# Tuning a nanobody against a DUF995 domain-containing protein

The target, a DUF995 domain-containing protein: MRNILLIAALASLAACSAAKPTEAPTEKPKTPDEAMAGTYEYSGPDGKKMMSVLDINHTYTDTTSGVVSETGTWALTDGKVCFTSSAAGASAQCYTMSGSQKDGNLTATPDKGDPLKLDKVS

The starting nanobody (numbered sequentially, like the target): QVQLQESGGGLVQPGGSLRLSCAASGRTGGIRLMSWFRQAPGKEREFVAVAFWTRNATFYADSVQGRFTVSRDDAKNTVYLQMNSLKPEDTAVYYCAITLIDAGLTASTYWGQGTQVTVSS

All structures and interface scores behind these outcomes are computed, and none has been checked by experiment.

## 1. S35N, R55N and L105Q

What happens when three binder positions take amide side chains? S35 grazes target G66, and R55 rests on target G38 and V53. L105 packs against target T59 and G72, with backbone hydrogen bonds to target T71 and S86.

The combination is predicted to be very harmful, leaving no reliable pose. Losing leucine's nonpolar packing may matter, but the three effects cannot be separated.

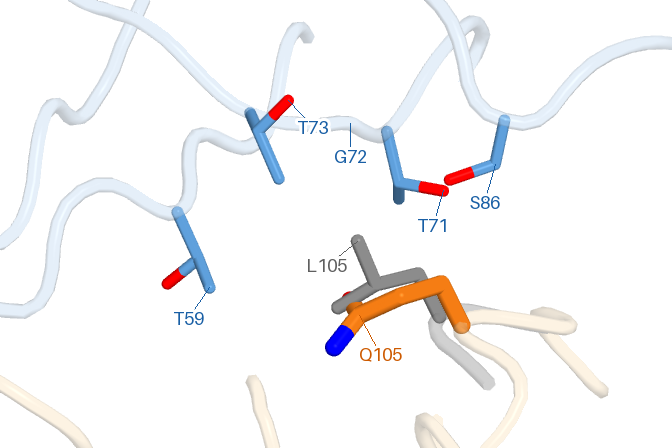
L105Q near target T59, T71, G72 and S86, with the old side chain gray, the new one orange and target residues blue. The close-ups each come from a single predicted structure, whose polar contacts are dashed; the discussion ignores those that don't recur across predictions.

## 2. S35L

Does S35L alone improve on serine's faint contact with target G66?

By the score, this variant is far inferior to the baseline, and its placement is uncertain. Leucine may be too bulky for a spot beside the target's loop.

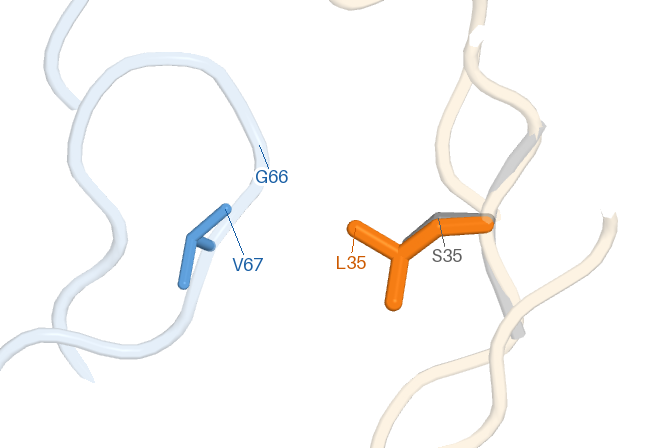
S35L near target G66 and V67, with the variant laid onto the earlier design's pose.

## 3. I101F

In the binder's CDR3 loop, I101 leans on target T61. How does an aromatic ring fare there?

I101F is predicted to weaken binding greatly, and no dependable complex emerges. Both residues are hydrophobic, so the ring's size or shape is the likely problem.

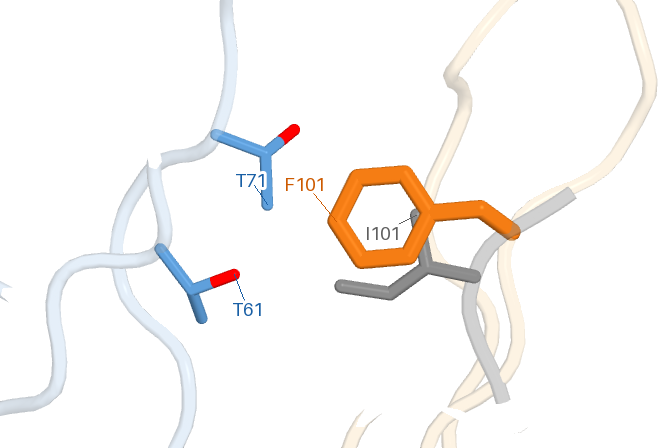
I101F beside target T61 and T71.

## 4. F59Y

Binder F59, in CDR2, lies against target E41, K49 and M51. What does adding a hydroxyl do?

F59Y is predicted to be harmless but brings no real gain, so the baseline stays. Tyrosine touches the same three residues, suggesting that the shared ring does the work.

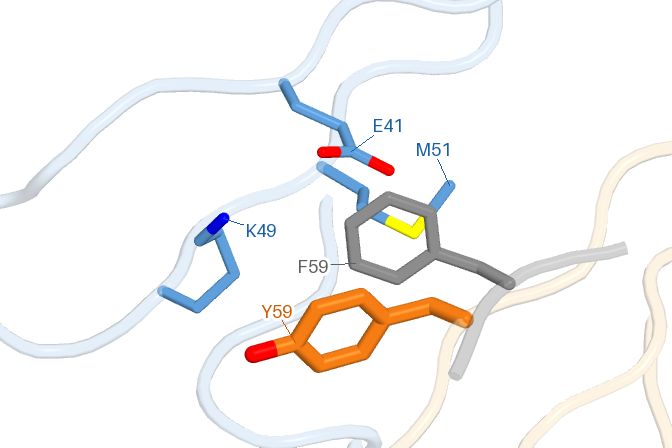
F59Y beside target E41, K49 and M51.

## 5. T99F

Binder T99, in CDR3, packs against target V68. Is phenylalanine a better partner for that valine?

The mutation is predicted to be strongly harmful, with no trustworthy pose. The ring probably needs more room than threonine leaves.

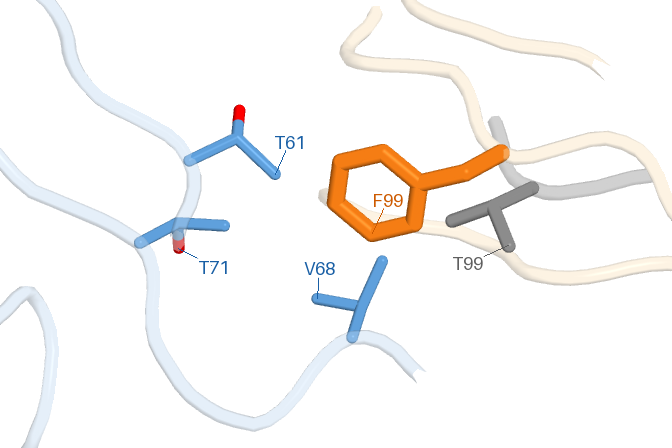
T99F near target T61, V68 and T71.

## 6. T99M

What about flexible methionine in place of the threonine touching target V68?

T99M is also far inferior by the score and has no settled placement. The position may need a compact side chain, threonine's hydroxyl, or both.

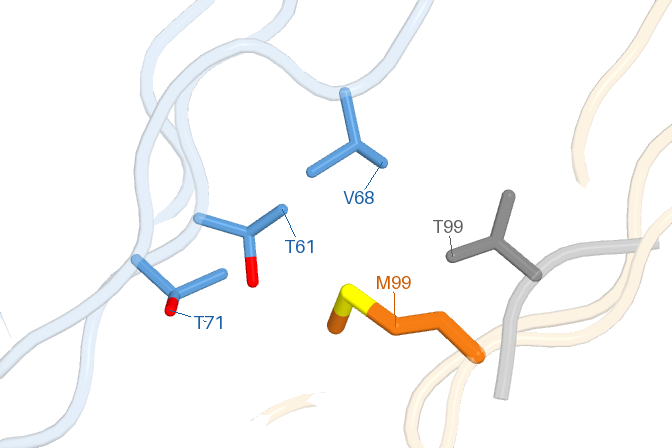
T99M near target T61, V68 and T71.

## 7. L33T, R55L and T99I

Binder L33 and T99 both contact target V68, while R55 meets target G38 and V53. How does redistributing their polar and nonpolar character work out?

Predicted binding weakens sharply, and the model cannot place the binder with confidence. Altering both partners of V68 could be responsible, though R55L may contribute.

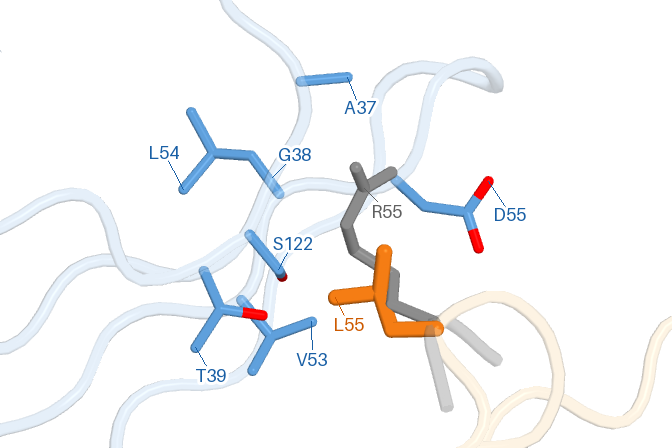
R55L near target G38, V53 and D55.

## 8. A107P

Binder A107, in CDR3, only brushes target V68 and T71. What does proline do here?

A107P is predicted to be helpful and becomes the baseline. Proline packs against both residues, although binder R32 loses its salt bridge to target D55. The compact ring probably fills a small gap and may also stiffen the loop.

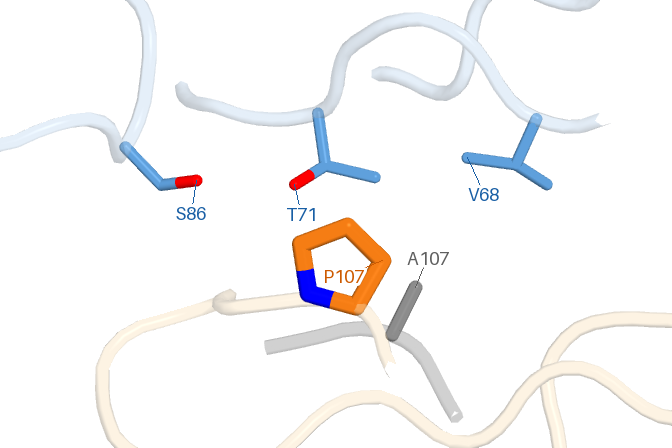
A107P beside target V68, T71 and S86.

## 9. S35K, A57D and G104N

How do larger, polar side chains suit three small binder positions? A57 sits against target T39, while S35 and G104 skim target G66 and S86, respectively.

This variant is far inferior to the new baseline by the score, with no credible pose. Crowding at position 35 would fit the S35L result, but none of these mutations is tested alone.

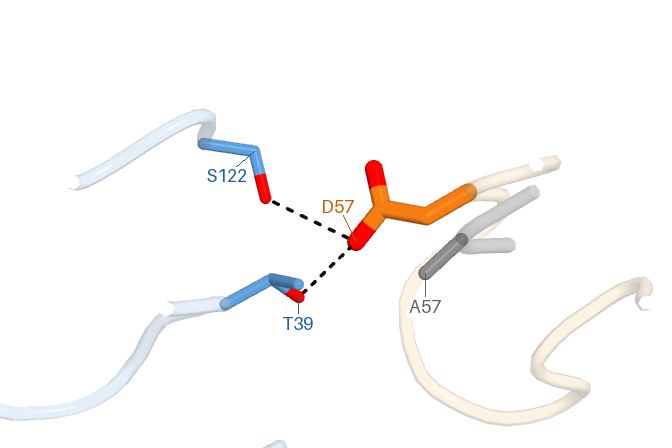
A57D near target T39 and S122.

## 10. F52V, F59D and L105F

Binder F52 covers target M51, V53, T61 and T63, and F59 meets target E41, K49 and M51. L105 still holds target T59, T71, G72 and S86. What follows from removing two aromatic rings and adding another?

A large weakening of binding is predicted, and the pose becomes unreliable. Losing both CDR2 rings plausibly uncovers the nonpolar patch around target M51, though L105F could also be at fault.

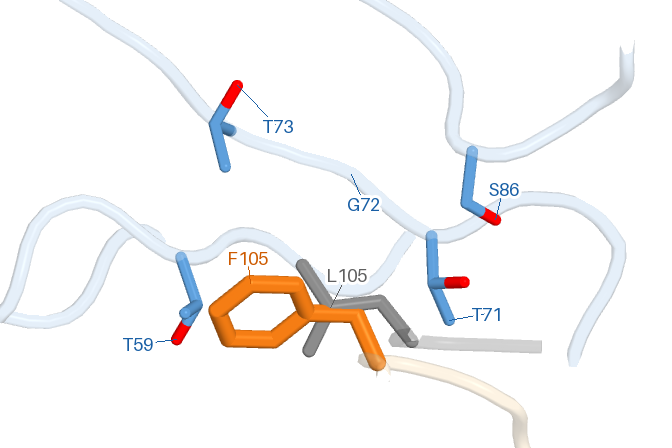
L105F near target T59, T71, G72 and S86.

## 11. P107L

Binder P107 nestles against target V68 and T71. Does leucine serve as well?

P107L is predicted to do substantial harm, leaving no clear binding mode. Since alanine and proline both fit, leucine is probably too large, and it also gives up proline's rigidity.

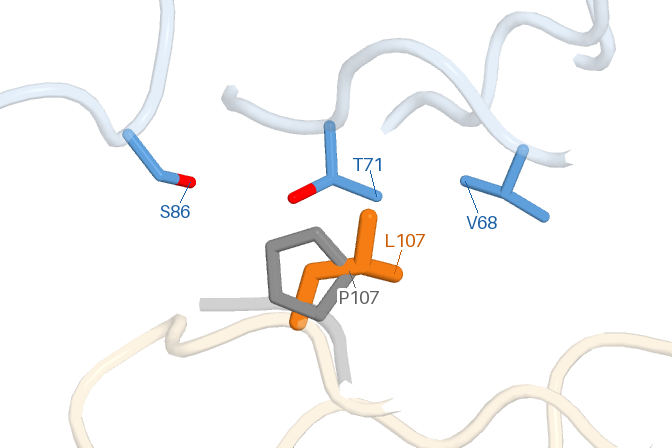
P107L near target V68, T71 and S86.

## 12. V50T

Binder V50, in CDR2, has only a glancing contact with target M51. Does swapping a methyl for a hydroxyl matter?

V50T is superior by the score and joins A107P in the baseline. Threonine makes just a faint contact with target G66, so its contacts do not explain the gain.

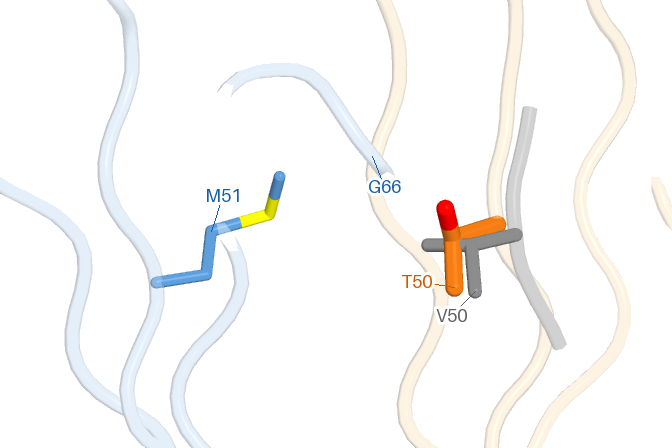
V50T near target M51 and G66.

## 13. T54N, R55T and T106R

Binder T54 now lightly touches target V53 and D55, R55 lies against target A37, G38 and V53, and T106 has no consistent partner. What comes of changing all three?

Together they are predicted to strengthen binding greatly, and all are carried forward. Binder N54 hydrogen-bonds to target D55, binder T55 packs against that same aspartate, and R106 grazes target T71 and S86.

Elsewhere, binder R32 gains a hydrogen bond to target T59 but stops packing on target T61. Binder S35 loses a hydrogen bond to the backbone of target G66, and binder F47 leaves target S65. Asparagine's amide is a good donor for a carboxylate, so a better fit around D55 is plausible, but no single mutation can take the credit.

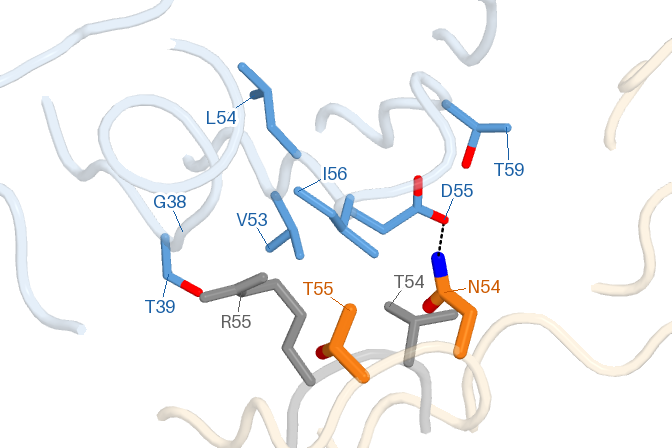
T54N and R55T near target V53, D55 and T59.

## 14. R32S, F59Y and I101T

In this baseline, binder R32 hydrogen-bonds to target T59 and T61, binder F59 packs on target M51, and I101 just reaches target T71. How does a hydroxyl-bearing residue fare at each?

The variant is far inferior by the score and lacks a convincing pose. F59Y made little difference in an earlier background, so suspicion falls on the other two, especially as serine is probably too short to replace arginine's bonds.

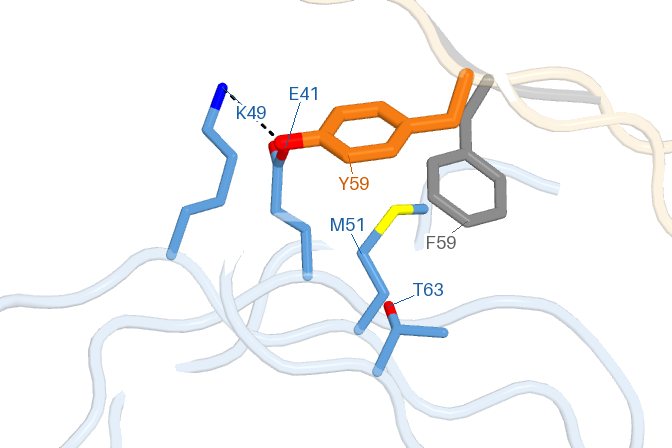
F59Y near target E41, K49, M51 and T63.

## 15. R32H

Can histidine take over the hydrogen bonds from binder R32, in CDR1, to target T59 and T61?

R32H is predicted to be very harmful. Histidine keeps no steady target contact, and binder N54 and T55 both lose hold of target D55. Arginine's long reach and multiple donors appear to steady this whole side of the interface.

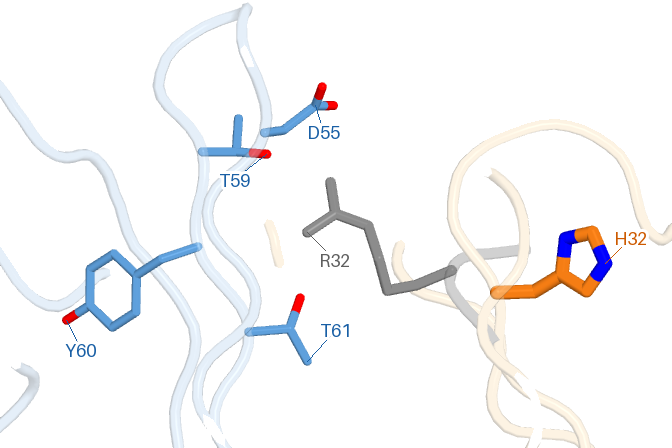
R32H near target D55, T59 and T61.

## What this target wants

The best design comes from variant 13 and carries V50T, T54N, R55T, T106R and A107P. It is far superior to the start by the score, and its interface is predicted with confidence.

Its sequence: QVQLQESGGGLVQPGGSLRLSCAASGRTGGIRLMSWFRQAPGKEREFVATAFWNTNATFYADSVQGRFTVSRDDAKNTVYLQMNSLKPEDTAVYYCAITLIDAGLRPSTYWGQGTQVTVSS

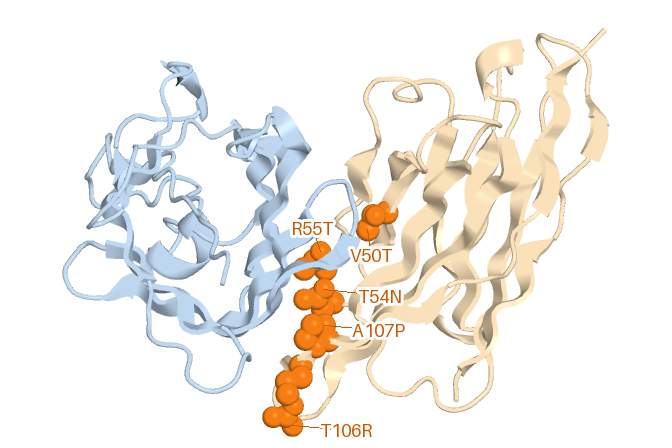
The final complex, with the target pale blue, the binder pale orange and side chains that differ from the start as orange spheres.

The predictions favor snug, largely nonpolar packing on the target's G66–V68 stretch. Binder L33, T99 and P107 surround V68, while framework residues F37, F47 and W111 cover G66 and V67. Nearby, binder L105 packs on target T59 and G72 and bonds through its backbone to target T71 and S86.

On the target's strands, the modelled interface uses aromatic rings: binder F52 over V53 and T61, and binder F59 over M51, where tyrosine also fit in the starting design. Polar partners complete it, with binder R32 bonding to target T59 and T61, binder N54 to target D55, and binder D62 forming a salt bridge with target K49. Threonine is favored at binder position 50 for unclear reasons, while binder T55 and R106 are supported only together with N54.

The predictions argue against shortening binder R32 and against extra bulk at binder positions 35, 99 and 101, or leucine at 107. Compact side chains that fit the available space do better at these spots than large hydrophobic ones.